Side-chain replacements in a nanobody against a HicA family toxin

The surface covered by this nanobody included one face of an arginine-rich helix, the strands beside it, the start of the following helix and a loop near the N-terminus. It belonged to a type II toxin-antitoxin system HicA family toxin from Chloroflexota, of which the sequence shown may be a single domain. All structures and outcomes described here are model-based predictions, and none was tested by experiment.

Target sequence: MSRLPLCSSAEIVRALQRAGFRKAHSSGSHQTMEKQIGGRTITTVVPLGKREVPRGTLRGILRLAEMSQVEFRKHLRS

Starting nanobody: QVQLQESGGGLVQAGSSLRLACAATGSISSMNLMGWYRQAPGKQRGMVAIILNPGFATYADSVKGRFTISRDNAKNTVYLQMNSLKPEDTATYYCHAERFLDEDSDKDVEYYWGQGTQVTVSS

Co-folded model of the target and the binder:
């Protein structure tokens, strides 16, 4: 089992974009990310401006994105 | 063992507001995710609103702009403020929580559900 890497806000946003998410509403503190799958929208939120997002927070972001850690790692490296 | 108890449901007319509360029998500060799901007769249980620790929230498209989730760690309670209710919002509303036991695993999760509270919106 590989440990989730420590990722910046920007790296997480980029990985989500590679997975088909698009930026939606943004505030100064967070970025909403959305992906359309068939007739529904999947939504997650990424805290902005973090050089290092805590792993527990990243896991929650991925849970809402309906994305496994394996899938996320693929998009980090591509 | 954490138990979740919903309250605040009822029968209201369209356009009304309700506030649901979910009281926990332990600290909710350890929960990575808390939220509300709903299920109408003959439908699958669906997400309504989820709030992450440290406080970011997401909503189903059908409730954006009308519903607001919040958490009060001091009271061990999560709220759902429901405004501009529509007949389509009629459902049993369930409180939900998840605790991640291992940050590096997708599978080490404790799941918690309340027993549900009925919300009925008449036209």
């Amino acid at each position: 089992m590989s440990r989730l890497p420590l990722c910046s806000s920007a790296e997480i946003v980029r990985a989500l974009q590679r997975a088909g998410f698009r930026k939606a509403h943004s505030s100064g503190s967070h970025q909403t990310m959305e992906k359309q799958i068939g007739g529904r929208t999947i939504t997650t939120v990424v805290p902005l401006g973090k050089r290092e997002v805590p792993r527990g927070t990243l896991r929650g972001i991925l849970r809402l994105a309906e994305m496994s850690q394996v899938e996320f790692r693929k998009h980090l490296r591509s | 063992q954490v138990q979740l108890q919903e309250s605040g449901g009822g029968l209201v007319q369209a356009g009304s507001s309700l506030r649901l509360a979910c009281a926990a029998t332990g600290s909710i500060s350890s929960m990575n995710l808390m939220g509300w799901y709903r299920q109408a007769p003959g439908k699958q249980r669906g997400m309504v609103a989820i709030i992450l620790n440290p406080g970011f929230a997401t909503y189903a498209d059908s409730v954006k702009g009308r519903f607001t989730i919040s958490r009060d760690n001091a009271k061990n309670t999560v709220y759902l403020q429901m405004n501009s209710l529509k007949p389509e919002d009629t459902a049993t509303y369930y409180c939900h929580a998840e605790r991640f036991l291992d940050e590096d695993s997708d599978k080490d999760v404790e799941y918690y559900w309340g027993q549900g509270t009925q919300v009925t919106v008449s036209s």

Residues are numbered sequentially along each chain, without an antibody numbering scheme. In the starting model, the nanobody's CDR2 lay across the target's strands and part of the helix, while CDR3 reached along the helix toward the N-terminal loop. Each mutant carried one replacement and was compared with the baseline, meaning the best design up to that point.

According to the prediction, the E98I mutant bound the target more weakly than the baseline. In CDR3, E98 had rested against the target's R63 and formed a salt bridge with it. Isoleucine still touched the arginine but could not pair with its charge. The pose shifted, and despite some new packing elsewhere, the hydrogen bonds from framework residues Y37 and D61 to the target's R63 and T41, respectively, disappeared. Nonpolar contact seemed a poor substitute for the charge pair, and E98 was retained.

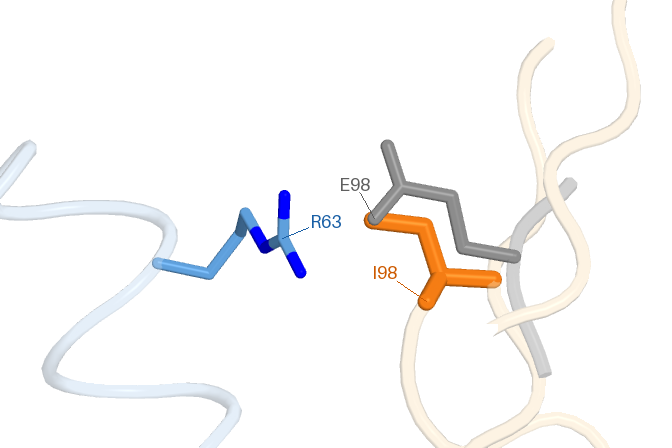
E98I beside the target's R63, with the old side chain in gray, the new one in orange and target residues in blue. These views use one predicted model apiece and draw its polar contacts as dashes; a bond that most other predictions lack is treated as absent in the text.

The E103R mutant was expected to show weaker binding than the baseline. E103, further along CDR3, had lain against the target's R55 and made a backbone hydrogen bond to its Q69. Arginine kept neither interaction and brought a positive charge close to the target's R3. Repulsion on this already basic surface was a likely cause, and the replacement was discarded.

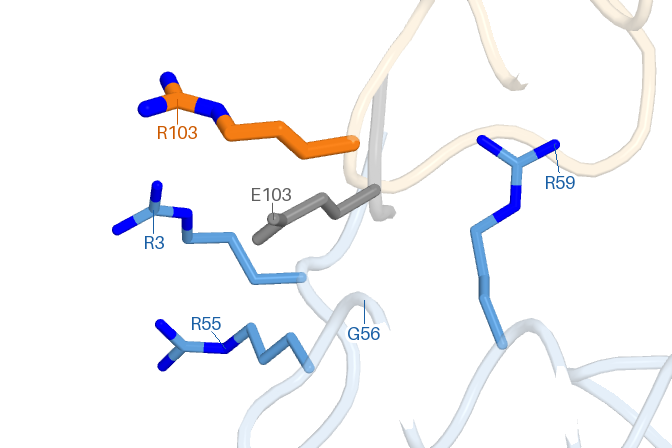
E103R with the target's R3, R55, G56 and R59.

The predicted consequence of L101F was weakened binding. This CDR3 leucine had only grazed the target's R59, and phenylalanine found no lasting contact at all. Nearby, the nanobody's D106 lost its hydrogen bond to the backbone of the target's Q69. The ring may have disturbed the loop, although so little direct contact left the cause uncertain. Leucine stayed.

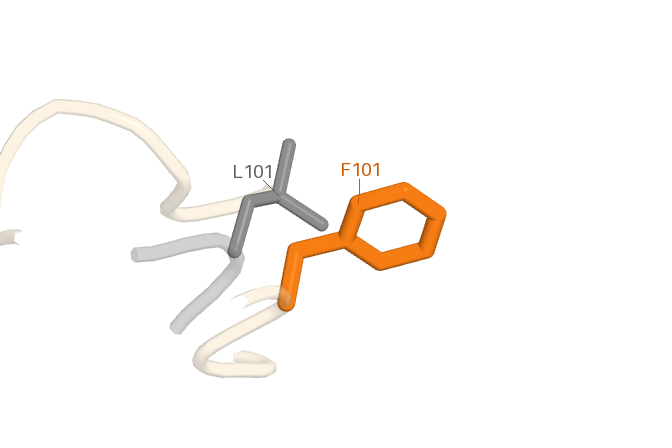
L101F, with no target residue close enough to be drawn.

In the prediction, the E103L mutant bound better than the baseline. Leucine preserved the glutamate's contact with the target's R55 and the backbone hydrogen bond to Q69, and it extended the packing to G56 and R59 on the helix. Glycine leaves an open patch on a helix, and arginine has a nonpolar stalk beneath its charged tip, so a leucine could plausibly settle among these residues. The neighboring nanobody residue D104 also gained a salt bridge to R55, a backbone hydrogen bond to R59 passed from D102 to D106, and the nanobody's T58 came against the target's T43. This mutant became the baseline.

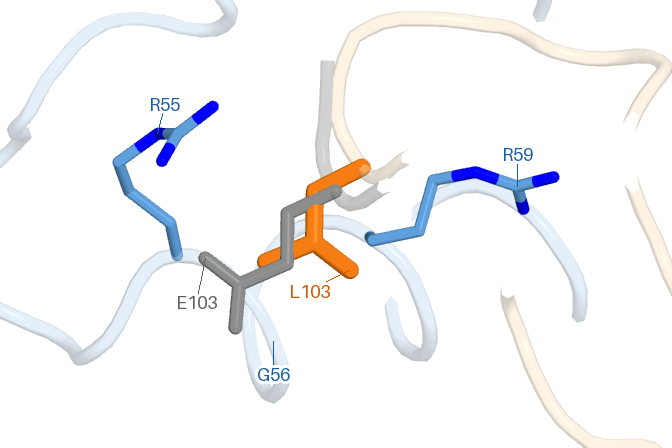
E103L with the target's R55, G56 and R59.

The D104V mutant was expected to bind far more weakly than the new baseline. D104 in CDR3 had formed salt bridges with the target's R3 and R55 and a hydrogen bond to the backbone of its L4. Valine gave these up for contact with S2 and R3 and a backbone hydrogen bond to Q69. The adjacent L103 also lost part of its hold on the target. A carboxylate between the arginines appeared to anchor this stretch of loop, and aspartate was kept.

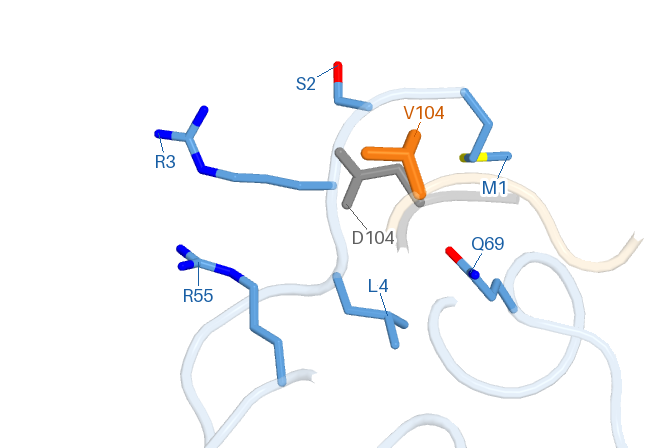
D104V with target residues including S2, R3, L4, R55 and Q69.

The computed consequence of L33Y was essentially unchanged binding. L33 in CDR1 had leaned on the target's R63, and the larger tyrosine reached L64 as well. The nanobody's N53 gained a backbone hydrogen bond to the target's T57, but Y37 lost its bond to R63 and T58 its contact with T43. Gains and losses may have canceled, and the baseline kept leucine.

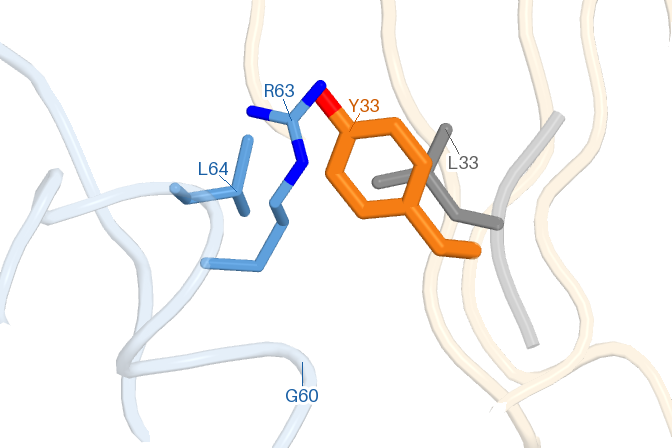
L33Y with the target's G60, R63 and L64.

According to the prediction, the D104W mutant bound less well than the baseline. Tryptophan lay against the target's R3 and R55, as aromatic rings often do with arginine, but the salt bridges and the hydrogen bond to the L4 backbone were gone. The nanobody's L103 also slipped off R59. Together with the valine result, this suggested that the site needed the aspartate's charge and hydrogen bonding more than added surface. D104 remained.

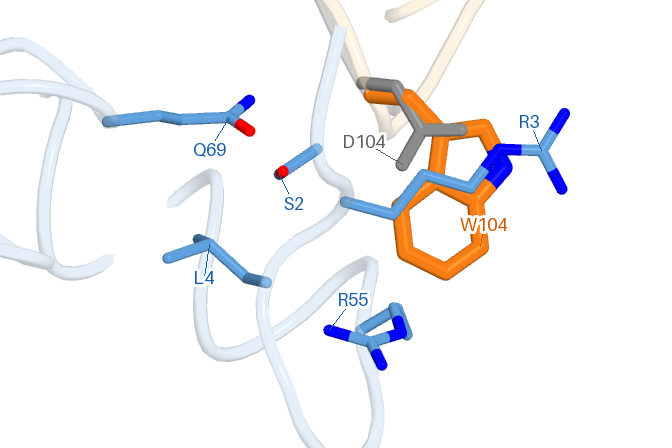
D104W with the target's S2, R3, L4, R55 and Q69.

Weaker binding than the baseline was expected for the D106E mutant. D106 in CDR3 had sat against the target's S68 and Q69, hydrogen bonding to both the side chain and backbone of Q69 and, through its own backbone, to R59. Glutamate kept the packing and the bond to the Q69 backbone but lost the others, and the nanobody's L103 again left R59. Since the charge was unchanged, the extra methylene group probably spoiled the geometry. The shorter acid was retained.

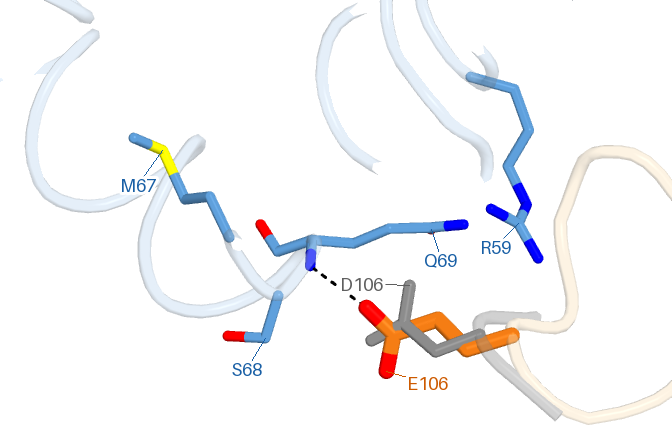
D106E with the target's R59, M67, S68 and Q69.

The modelled consequence of L103Y was weakened binding. Like leucine, tyrosine touched the target's R55, G56 and R59 and kept the backbone hydrogen bond to Q69. The contacts therefore did not explain the difference, though a rigid ring may have fitted the patch less comfortably. Leucine was carried forward.

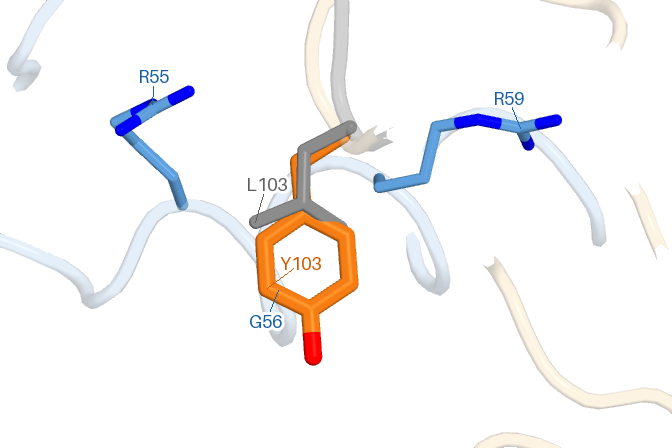
L103Y with the target's R55, G56 and R59.

By the prediction, the F56L mutant bound the target better than the baseline. F56 in CDR2 had covered the target's H30, V45 and P47 on the strands and touched T57 on the helix. Leucine held the strand contacts and let go of T57. The backbone of the nanobody's G55 gained a hydrogen bond to H30, while T58 lost contact with the target's T43. The smaller side chain may have let the loop sit more favorably against the strands. This mutant, carrying both E103L and F56L, became the baseline.

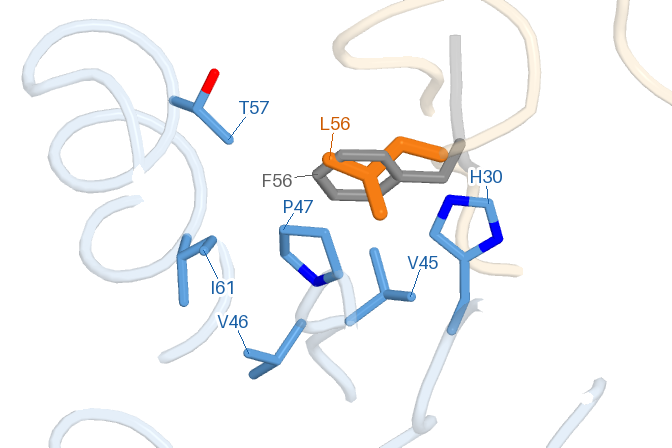
F56L with the target's H30, V45, V46, P47, T57 and I61.

The L103R mutant was expected to bind more weakly than this baseline. Arginine surrendered the leucine's packing against the target's R55, G56 and R59, and once more placed its charge near R3. Backbone hydrogen bonds along CDR3 rearranged, and the nanobody's D104 lost its salt bridge to R55. Arginine had now fared worse than both glutamate and leucine here, consistent with charge repulsion, and was set aside.

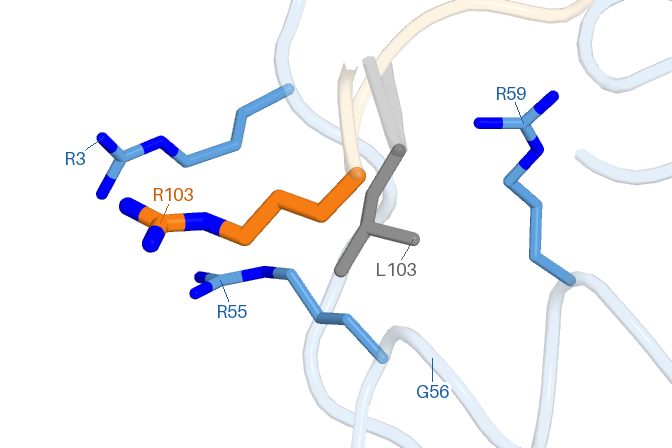
L103R with the target's R3, R55, G56 and R59.

The predicted consequence of E98Y was greatly weakened binding. Tyrosine lay against the target's R63 in place of the glutamate's salt bridge. Although a few contacts appeared elsewhere, the nanobody's Y37 lost its hydrogen bond to R63, G55 its bond to H30, and T58 its contact with L64. As with isoleucine, removing the acid seemed to unsettle the interface well beyond the replaced residue. E98 stayed.

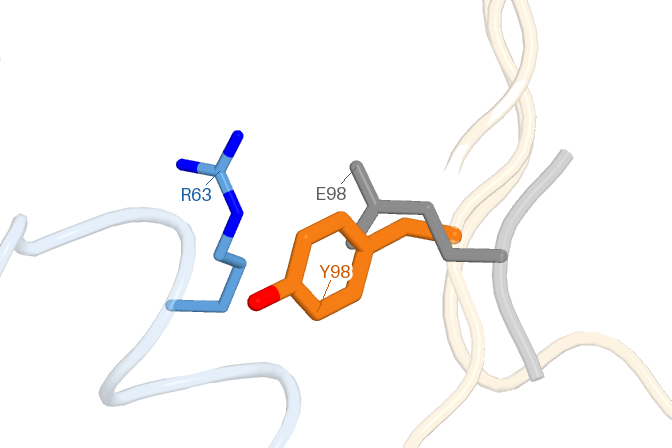
E98Y with the target's R63.

According to the prediction, the L103G mutant bound worse than the baseline. With no side chain to cover the target's R55 and G56, glycine only brushed R59. The nanobody's F100 also parted from R63, and D104 lost its bond to the L4 backbone. Lost packing and a more flexible loop could both have contributed. Leucine, the most favorable of the residues tried here, was kept.

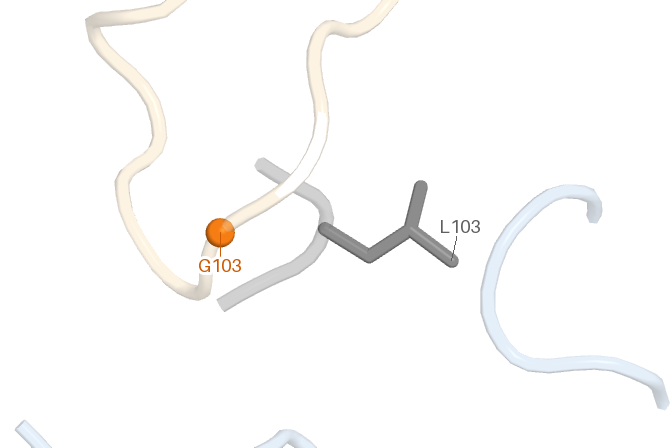
L103G, with the old binder laid onto the new pose and no target residue close enough to be drawn.

The L52R mutant was expected to show far weaker binding than the baseline. L52 in CDR2 had nestled against G60, I61 and L64 on the target's helix. With arginine, the model could not place the nanobody reliably, so no new contacts could be described. A long, charged side chain was presumably hard to accommodate on this nonpolar patch, and L52 was retained.

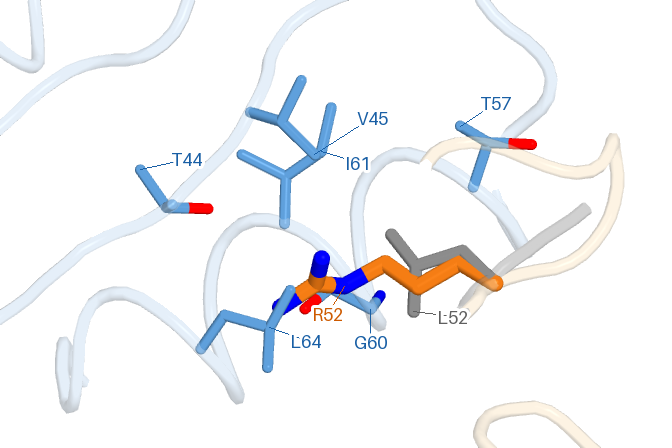
L52R, with the variant laid onto the earlier design's pose, among the target's T44, V45, T57, G60, I61 and L64.

The computed consequence of L33Q was weakened binding. Where leucine had rested on the target's R63, glutamine made only glancing contact with G60, R63 and L64. The nanobody's Y111 gained a hydrogen bond to R63 as Y37 lost its own, and D104 lost its salt bridge to R3. Since tyrosine had been tolerated, this position seemed to need a nonpolar surface firmly against the helix, which glutamine did not supply. Leucine remained.

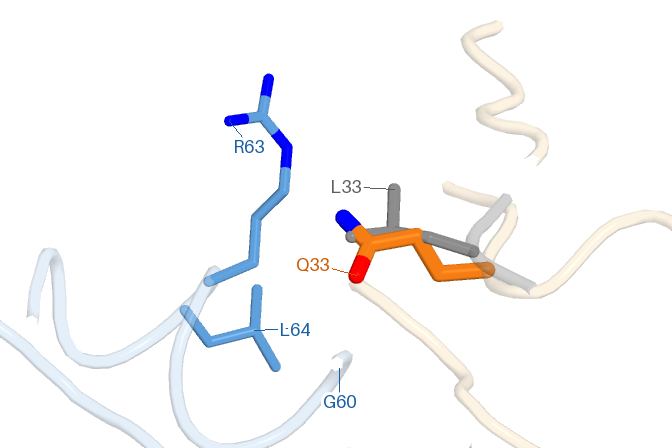
L33Q with the target's G60, R63 and L64.

In the prediction, the T58V mutant bound better than the baseline. T58 in CDR2 had touched only the target's L64, whereas valine also reached T43, T44 and V45 on the adjacent strand. The two side chains have nearly the same shape, but valine bears a methyl group in place of the hydroxyl. That probably suited the largely nonpolar junction of strand and helix, and the replacement was adopted.

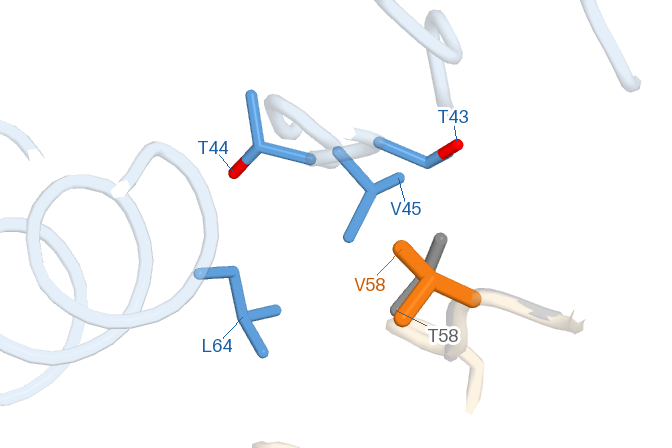
T58V with the target's T43, T44, V45 and L64.

The best design overall combined E103L, F56L and T58V. It was predicted to bind far better than the starting nanobody, and its interface was modelled with confidence.

Final nanobody: QVQLQESGGGLVQAGSSLRLACAATGSISSMNLMGWYRQAPGKQRGMVAIILNPGLAVYADSVKGRFTISRDNAKNTVYLQMNSLKPEDTATYYCHAERFLDLDSDKDVEYYWGQGTQVTVSS

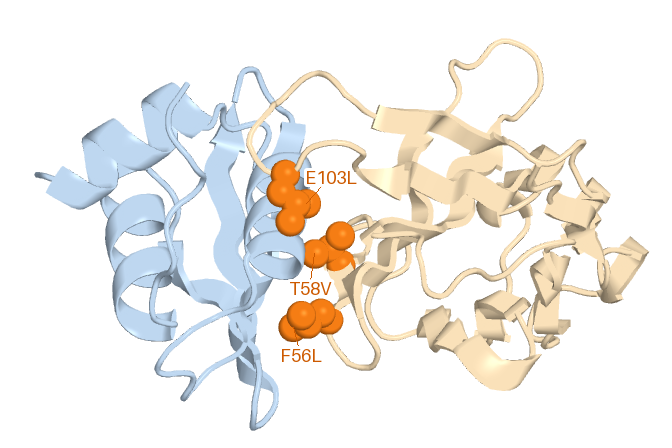
The whole final complex, with the target in pale blue, the nanobody in pale orange and the side chains that differ from the start as orange spheres.

For this target, the predictions favored medium-sized aliphatic side chains over the strands and the helix face. On the nanobody, these were L52 against the target's G60, I61 and L64, L56 against H30, V45 and P47, V58 between the strand and L64, and L103 among R55, G56 and R59. Position 33 accepted leucine or tyrosine beside the target's R63. The nanobody's I50 and F100 also lay on the helix but were never varied.

Around this packing, the predictions favored precisely placed acids: E98 paired with the target's R63, D104 beside R3 and R55, and the short D106 at S68 and Q69. They disfavored trading the acids at 98 or 104 for uncharged bulk, lengthening the one at 106, or putting arginine at 52 or 103, glycine at 103 or glutamine at 33. Aromatic rings were no shortcut to stronger predicted binding, since leucine did better than the ring tried at each of positions 56, 101 and 103.